Student: The target is a response regulator receiver domain-containing protein from Solirubrobacter: MPELPSALVVDDDPVSLMLLSAWATGAGLKPATATDGLQAHRILLSGLKPAVIVTDIEMPKLDGHALIKRVRENVALSTIPVIVVSSQPPEDEHEADHWFGKGDSARVTSVLRAVAAAAG

The starting nanobody, numbered sequentially along its chain, is: QVQLQESGGGLVQAGGSLRLSCKASGIILSGALVTWYRQAPGKERELVALIDIDGTGATVDSVKGRFTISRDNVQNTVYLEMNNLKPEDTAVYYCNAFNIESADEYWGQGTQVTVSS

Here is the predicted structure of the unmutated complex.
């Protein structure tokens, strides 16, 4: 069987992490999870090439803005789509491809399905 | 036809307890991720708790140790046990079911919880 494309799901809140993982699975992606931006960055550097990164903003150690910046600055990672799913409203200056609320499952899953289809 | 019906809300004094129920028809909740949200007046809807298809439950930090989520597969019902209630827990509580395989999502109508000081 072909391996499903991966989604790197990053959130320090266990409820949110489970929710986002279920959304990714429902979209046909294999979730890989991290509880903060530093752990997420380490996973990316270890060689995971996810089809999409789904990240919160407010996280310990390395926040979502800092994570996205590192992704964009690394040529090997810079084109990976990034979706922010956060209880915070979008900021004027953000480098995410999409920014949604945690109750916005329909819009998040729609984007995740499109990403999964493009990766397969 | 899928329906989710919340019940068990009401008025309670601070320190009291309530048990919310989310009963489903037309969908089997053991195959869905079931999430409780709440919305206080003038505020955005926020996550409270969820229970996964394997029965693993989790609660957000603000209610940790006070709220417990569980599922009764025979009754096709998810419960939110709320203890040591505080005025800031006052909100309309909503049940959400997300079928992981179909990616279909369903919402209940909400049940009001009011905690008096």
């Amino acid at each position: 069987m072909p391996e499903l494309p991966s989604a790197l799901v990053v959130d320090d809140d266990p409820v949110s992490l489970m929710l986002l993982s279920a959304w990714a699975t429902g979209a046909g992606l294999k979730p890989a999870t991290a509880t903060d931006g530093l752990q997420a960055h380490r996973i990316l550097l270890s060689g995971l090439k996810p089809a999409v990164i789904v990240t919160d903003i407010e996280m310990p150690k390395l926040d979502g803005h800092a994570l996205i910046k590192r992704v964009r600055e690394n040529v090997a990672l810079s084109t990976i789509p990034v979706i922010v799913v956060s209880s915070q409203p979008p900021e004027d200056e953000h480098e995410a491809d999409h920014w949604f609320g945690k109750g916005d499952s329909a819009r998040v899953t729609s984007v995740l399905r499109a990403v999964a289809a493009a990766a397969g | 036809q899928v329906q989710l019906q919340e019940s068990g809300g009401g008025l309670v004094q601070a320190g009291g307890s309530l048990r919310l129920s989310c009963k489903a028809s037309g969908i089997i909740l053991s195959g869905a991720l079931v999430t409780w949200y709440r919305q206080a007046p003038g505020k955005e809807r926020e996550l409270v708790a969820l229970i996964d298809i394997d029965g693993t439950g989790a609660t957000v930090d603000s209610v940790k140790g006070r709220f417990t989520i569980s599922r009764d597969n025979v009754q096709n019902t998810v419960y939110l046990e709320m203890n040591n209630l505080k005025p800031e827990d006052t909100a309309v509580y909503y049940c959400n079911a997300f079928n992981i395989e179909s990616a279909d999502e369903y919402w209940g109508q909400g049940t009001q919880v009011t905690v008096s000081s």

All structures and binding effects here are computed, not measured.

What does Asp52Glu + Ala103Asp do in the first round?

Tutor: The binder's Asp52, in CDR2, rests against target Met18, and its Ala103, in CDR3, grazes target Gly26 and Arg113. Computed binding drops sharply. No reliable bound arrangement emerges, so the loss cannot be traced to either mutation. The starting design remains the running best.

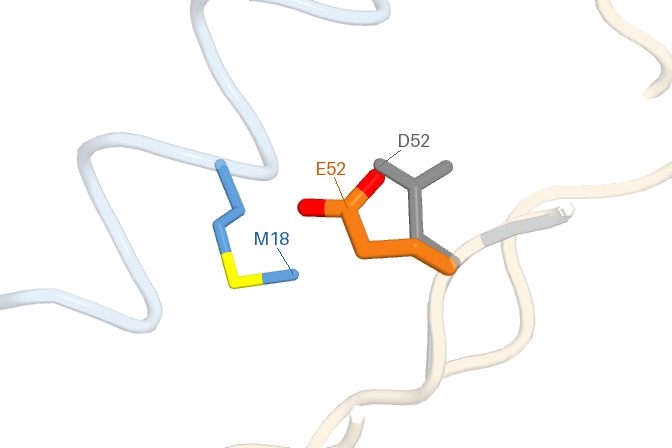
Asp52Glu laid onto the earlier pose beside target Met18, with the old side chain gray, the new one orange and the target blue. Only one of the repeated predictions is pictured each time, with dashes for its possible hydrogen bonds; the text follows the consensus of the predictions, so the two can differ.

Student: What about Phe98Leu?

Tutor: Phe98, in CDR3, lies against target Ala22, Trp23 and Thr109. The mutation is predicted to weaken binding greatly. The model cannot place this variant with confidence; perhaps, with these neighbors, leucine cannot make up for the ring's broad surface.

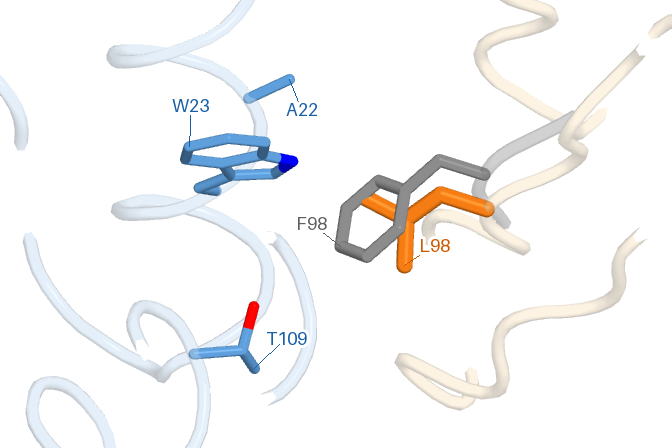
Phe98Leu with target Ala22, Trp23 and Thr109.

Student: And Leu33Phe + Ala103Gly?

Tutor: Leu33, in CDR1, touches Leu19 and Ala22 on a target helix, while Ala103 skims target Gly26 and Arg113. Computed binding goes up, making this the running best. Phe33 also reaches target Met18, and binder Gly103 keeps alanine's light contacts. Phe98 gains target Gly26, though Leu47 loses target Ser16 and Asp52 eases off Met18. The ring plausibly covers the nonpolar helix face better, but this round does not separate the two mutations.

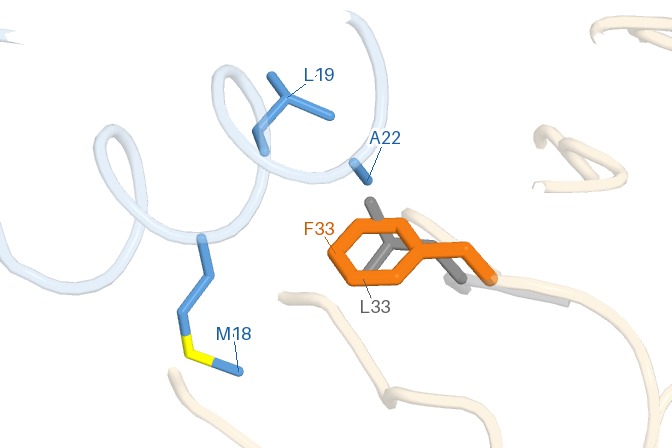
Leu33Phe with target Met18, Leu19 and Ala22.

Student: How does Leu50Gln + Ser102Gln fare?

Tutor: Leu50, in CDR2, sits against target Val15, Met18 and Leu19; Ser102, in CDR3, brushes target Gly26. The variant is far less likely to bind, by the model, and has no dependable pose. A polar amide on that greasy patch is a plausible cause, though Gln102 may contribute.

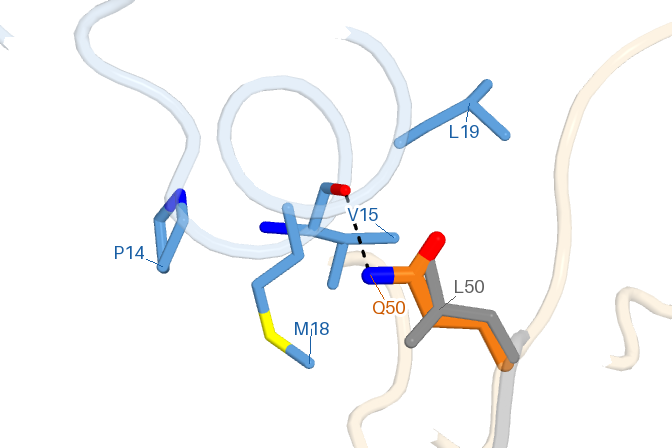
Leu50Gln with target Pro14, Val15, Met18 and Leu19.

Student: What happens with Gly103Tyr + Glu105Asn?

Tutor: In CDR3, Gly103 lightly touches target Gly26 and Arg113, and Glu105 hydrogen-bonds to the target's Ser105. Predicted binding is much weaker. There is no trustworthy complex to inspect, but tyrosine may crowd the loop, and the shorter asparagine may miss the serine.

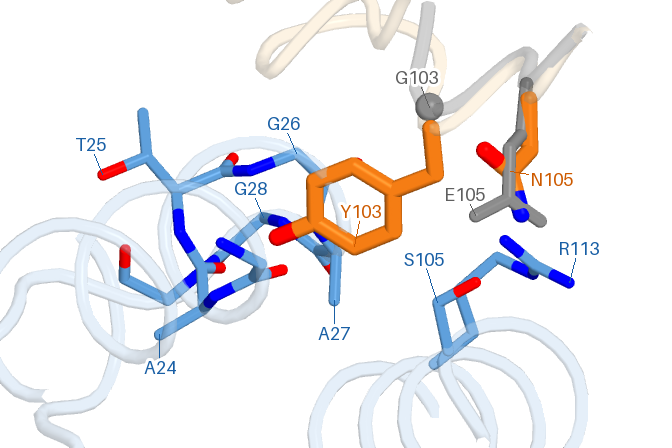
Gly103Tyr + Glu105Asn laid onto the earlier pose, with target residues including Gly26, Ser105 and Arg113.

Student: And Gly103Lys alone?

Tutor: This replaces the same binder glycine beside target Gly26 and Arg113. It is computed to be highly unfavorable, again without a settled pose. Lysine could repel Arg113, but since variants carrying aspartate or tyrosine here also fare badly, limited room may be the simpler explanation.

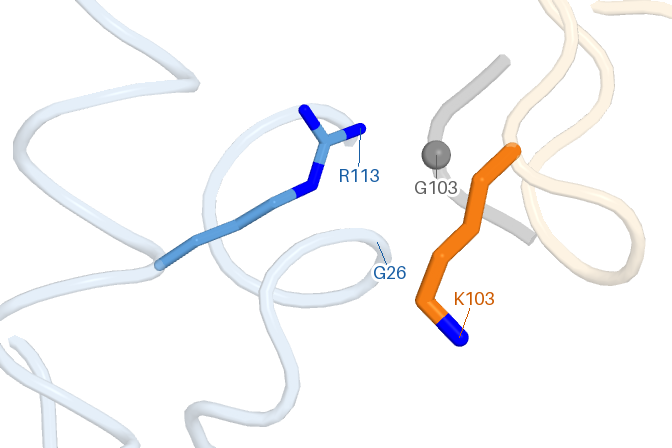
Gly103Lys with target Gly26 and Arg113.

Student: What does Ala58Gly do?

Tutor: Ala58, in CDR2, makes glancing contact with target Val15 and Met18. The mutation is predicted to strengthen binding and joins the running best. Gly58 grazes only Val15, binder Val60 loses its contact with that residue, and binder Asp61 comes near the like charge of target Asp13. These contacts do not explain the gain; glycine may let the backbone settle more comfortably.

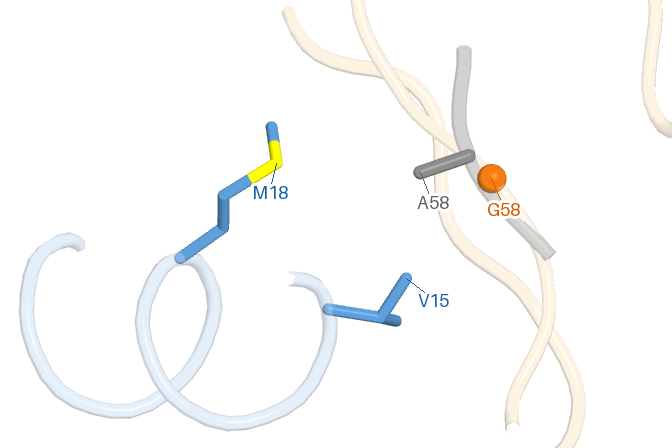
Ala58Gly with target Val15 and Met18.

Student: How about Leu50Met + Thr59Trp?

Tutor: Leu50 covers target Val15, Met18 and Leu19, while Thr59, also in CDR2, just reaches Val15. Computed binding falls steeply. Met50 loses Leu19, and Trp59 adds no contact despite its bulk. Binder Asp61 moves away from target Asp13, but a poorer fit on the helix may outweigh that relief.

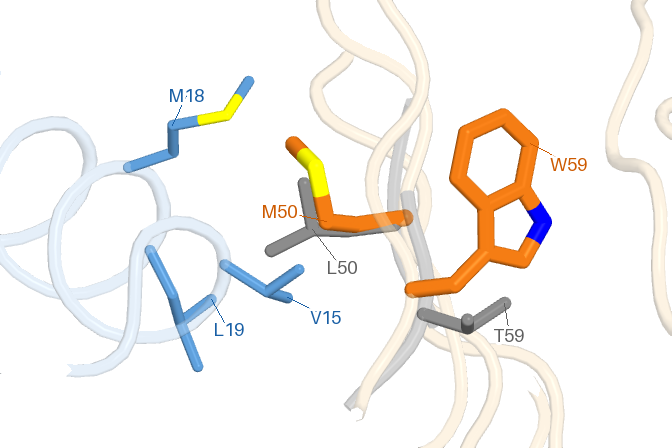
Leu50Met + Thr59Trp with target Val15, Met18 and Leu19.

Student: What comes of Phe33Tyr + Phe98Gly?

Tutor: Phe33 meets target Met18, Leu19 and Ala22, and Phe98 spans target Ala22, Trp23, Gly26 and Thr109. The pair is predicted to weaken binding severely. Tyr33 keeps only Ala22, Gly98 makes no lasting contact, and Leu50 loses target Val15. Binder Tyr37 gains a hydrogen bond to the backbone of target Lys102, probably too little to replace so much nonpolar contact.

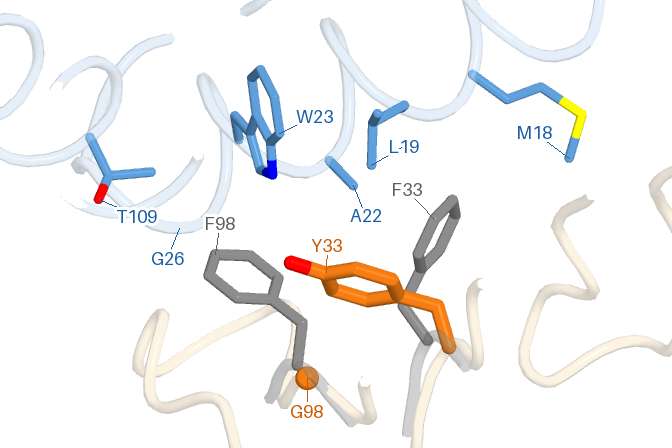
Phe33Tyr + Phe98Gly with target Met18, Leu19, Ala22, Trp23, Gly26 and Thr109.

Student: And Phe98Leu + Ile100Leu?

Tutor: Phe98 has those same partners, and Ile100, also in CDR3, leans on target Ala22 and Thr25. Predicted binding is stronger, and both mutations enter the running best. Leu98 holds Ala22 and Trp23, and Leu100 keeps isoleucine's contacts. Elsewhere, binder Arg45 hydrogen-bonds to the backbone of target Gly103, and binder Thr56 meets target Met18. Phe98Leu alone is very unfavorable in the starting design, so its effect seems to depend on Leu100 or the mutations adopted earlier, perhaps through a small shift in how the binder sits.

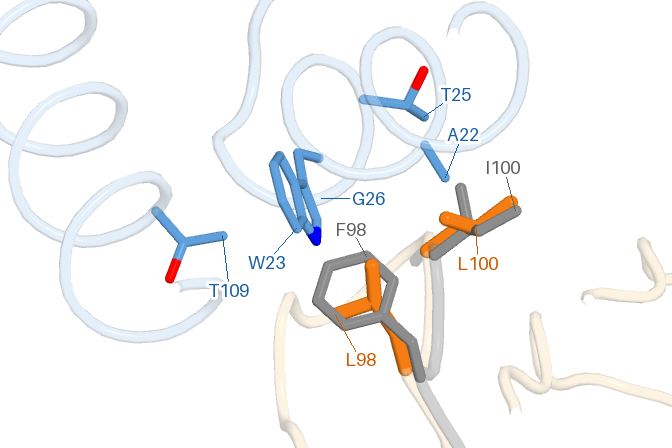
Phe98Leu + Ile100Leu with target Ala22, Trp23, Thr25, Gly26 and Thr109.

Student: What does Phe33Leu do on its own?

Tutor: It restores the starting residue where the ring covers target Met18, Leu19 and Ala22. Computed binding goes down a long way. Leu33 retains only Ala22, while Thr56 loses target Met18 and Leu100 loses target Thr25. This round isolates position 33 and suggests that the ring also steadies neighboring contacts.

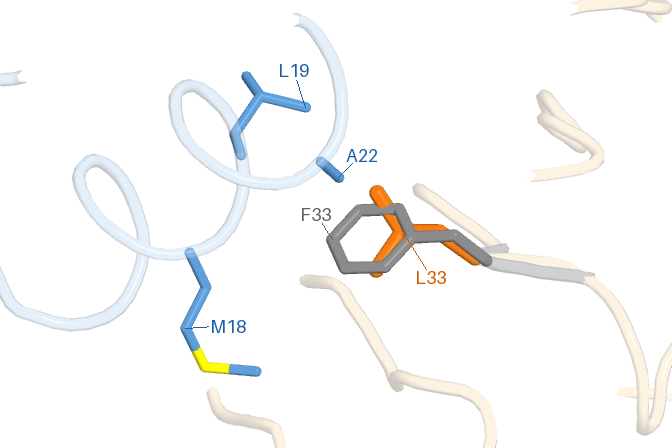
Phe33Leu with target Met18, Leu19 and Ala22.

Student: What about Phe33Tyr + Leu100Met?

Tutor: Phe33 lies over that same patch, and Leu100 touches target Ala22 and Thr25. By the model, this variant is much less likely to bind, and its placement is uncertain. Burying tyrosine's hydroxyl could be costly, as could ordering a flexible methionine.

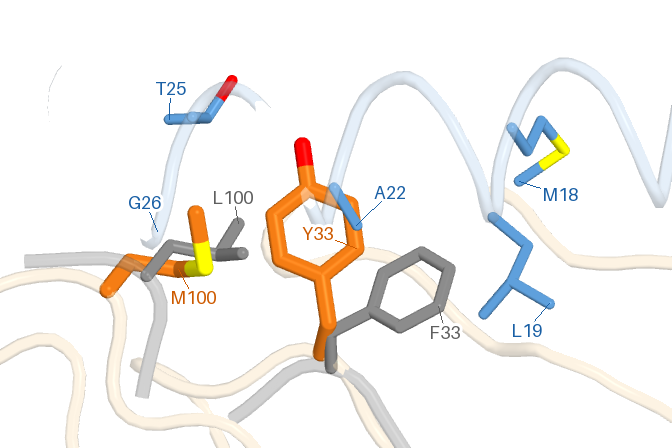
Phe33Tyr + Leu100Met with target Met18, Leu19, Ala22, Thr25 and Gly26.

Student: How does Leu50Val + Glu105Gln turn out?

Tutor: Leu50 contacts target Val15, Met18 and Leu19, and binder Glu105 hydrogen-bonds to target Ser105. Predicted binding is about the same, so the running best stands. Val50 loses Leu19, while Gln105 hydrogen-bonds to Ser105's side chain and backbone and to target Thr109. In the framework, Tyr37 bonds to the backbone of target Lys102 and Leu47 gains target Val15, but Arg45 loses its bond. The gains and losses may cancel.

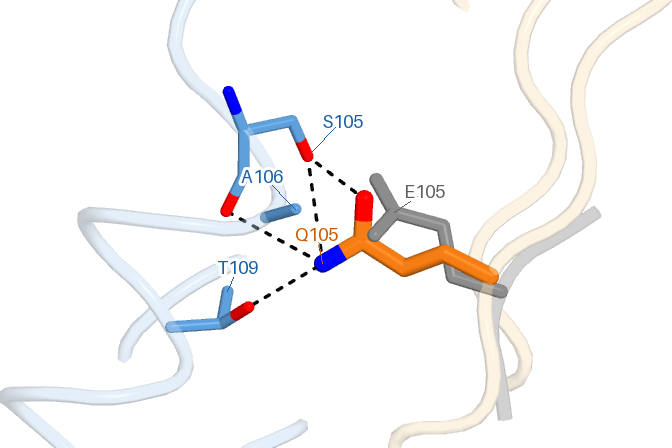
Glu105Gln with target Ser105, Ala106 and Thr109.

Student: And Asp52Tyr + Gly58His?

Tutor: These CDR2 residues make only faint contact, Asp52 with target Met18 and Gly58 with target Val15. The combination is computed to be strongly unfavorable. His58 settles against Val15 and Met18, but Tyr52 finds no steady partner, and binder Phe33 and Thr56 both lose Met18. The added bulk may displace more useful contacts.

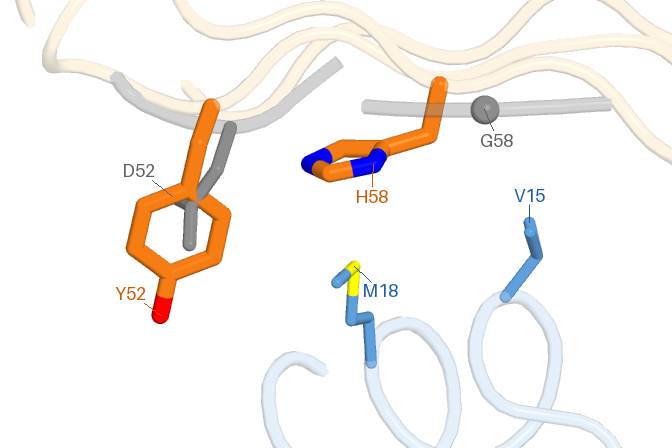
Asp52Tyr + Gly58His with target Val15 and Met18.

Student: What happens with Phe33Asn + Leu50Pro?

Tutor: Together, Phe33 and Leu50 cover target Val15, Met18, Leu19 and Ala22. Computed binding plunges, and no convincing complex forms. Asparagine probably suits this nonpolar surface poorly, and proline may distort the binder's backbone.

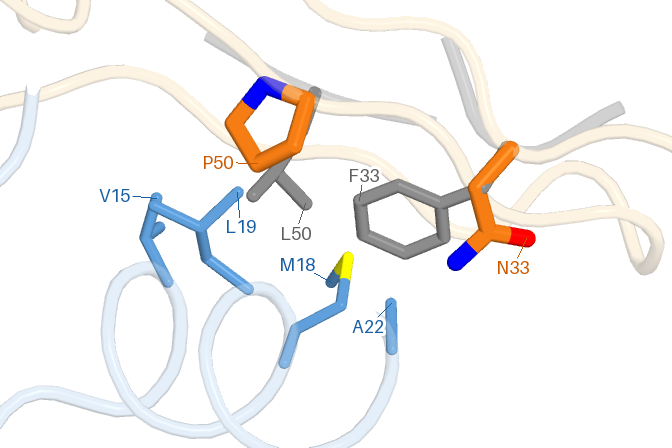
Phe33Asn + Leu50Pro with target Val15, Met18, Leu19 and Ala22.

Student: How about Phe33Leu + Leu98Ile?

Tutor: Phe33 rests on target Met18, Leu19 and Ala22, and Leu98 on target Ala22 and Trp23. Predicted binding is far weaker. Leu33 keeps only Ala22, and Ile98 merely brushes Trp23. Thr56 and Leu100 lose target Met18 and Thr25 respectively, although Tyr37 and Leu47 gain target Lys102 and Val15. Losing the ring could account for the drop, leaving isoleucine's share unclear.

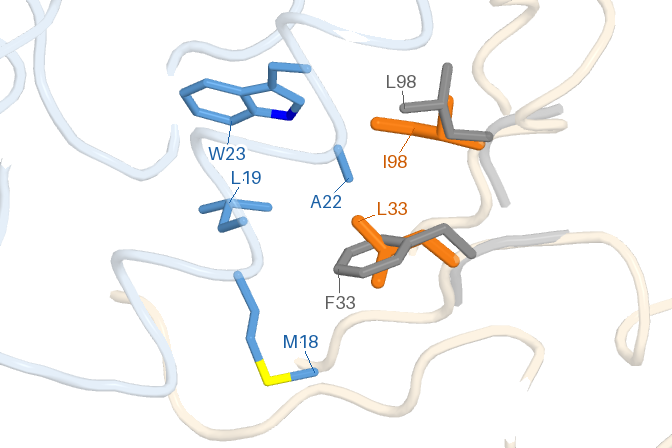
Phe33Leu + Leu98Ile with target Met18, Leu19, Ala22 and Trp23.

Student: And Phe33Leu + Leu50Ser?

Tutor: Both original residues touch target Met18 and Leu19, with Phe33 extending to Ala22 and Leu50 to Val15. The mutations are predicted to weaken binding greatly. Here Leu33 keeps the ring's partners, but Ser50 only skims Val15 and Met18. Binder Asp52 gains Met18 as Thr56 loses it, and Leu100 loses target Thr25. The smaller side chains probably cover the helix less completely.

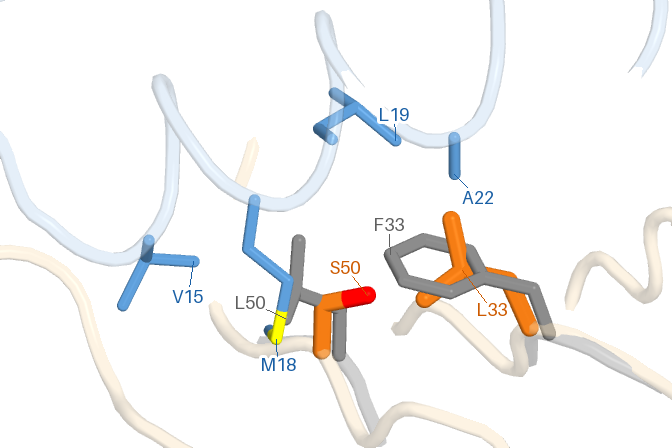
Phe33Leu + Leu50Ser with target Val15, Met18, Leu19 and Ala22.

Student: What does Phe33His + Asp52Leu do?

Tutor: Phe33 spans target Met18, Leu19 and Ala22, with Asp52 at the edge of Met18. Computed binding goes down sharply. Leu52 now rests on Met18, and Tyr37 and Leu47 gain target Lys102 and Val15. However, His33 holds only Ala22, Thr56 loses Met18, Leu98 loses Ala22, and Arg45 loses its hydrogen bond. A smaller, more polar ring seems a poor substitute for phenylalanine, though Leu52 may share the blame.

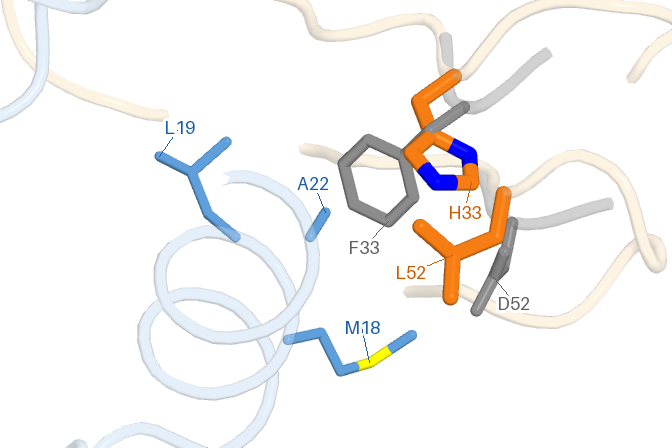
Phe33His + Asp52Leu with target Met18, Leu19 and Ala22.

Student: Which design is best overall?

Tutor: The one carrying Leu33Phe + Ala58Gly + Phe98Leu + Ile100Leu + Ala103Gly. Its predicted binding is far stronger than the starting design's, and its interface is modelled with confidence. Its sequence is: QVQLQESGGGLVQAGGSLRLSCKASGIILSGAFVTWYRQAPGKERELVALIDIDGTGGTVDSVKGRFTISRDNVQNTVYLEMNNLKPEDTAVYYCNALNLESGDEYWGQGTQVTVSS

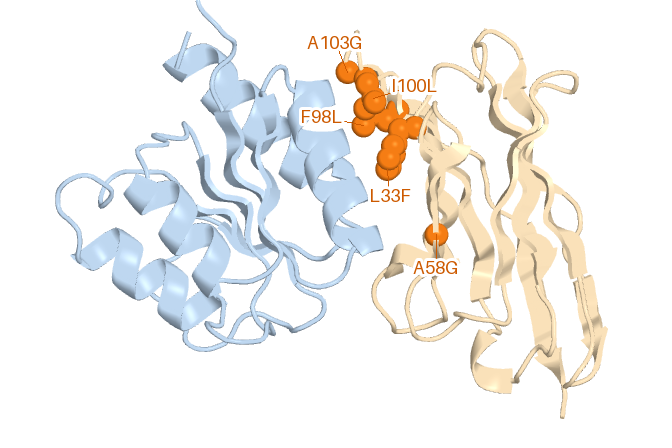
The whole final complex, with the target pale blue, the binder pale orange and the side chains that differ from the start as orange spheres.

Student: So what does this target want from a binder?

Tutor: The predictions favor close nonpolar coverage of the target helix bearing Val15, Met18, Leu19, Ala22 and Trp23. The binder's Phe33 has the clearest support, since every variant replacing it has much weaker computed binding. Leu50 covers the Val15 end, with Leu47 and Thr56 adding contact at Leu19 and Met18. Leu98 and Leu100, favored as a pair, cover target Ala22, Trp23 and Thr25.

Around that core, binder Tyr37 touches target Gly103, and Arg45 bonds to that glycine's backbone. Binder Glu105 bonds to target Ser105, and the backbone of the binder's own Gly103 bonds to target Arg113. Valine at binder position 50 with glutamine at 105 is tolerated, without a predicted gain.

The predictions also favor glycine at binder positions 58 and 103. They disfavor variants with bulk at those sites, smaller or more polar residues at 33, or glutamine, serine, proline or methionine at 50, though much of that evidence comes from paired mutations. In these models, new contacts around the rim do not make up for losing Phe33's coverage of the helix.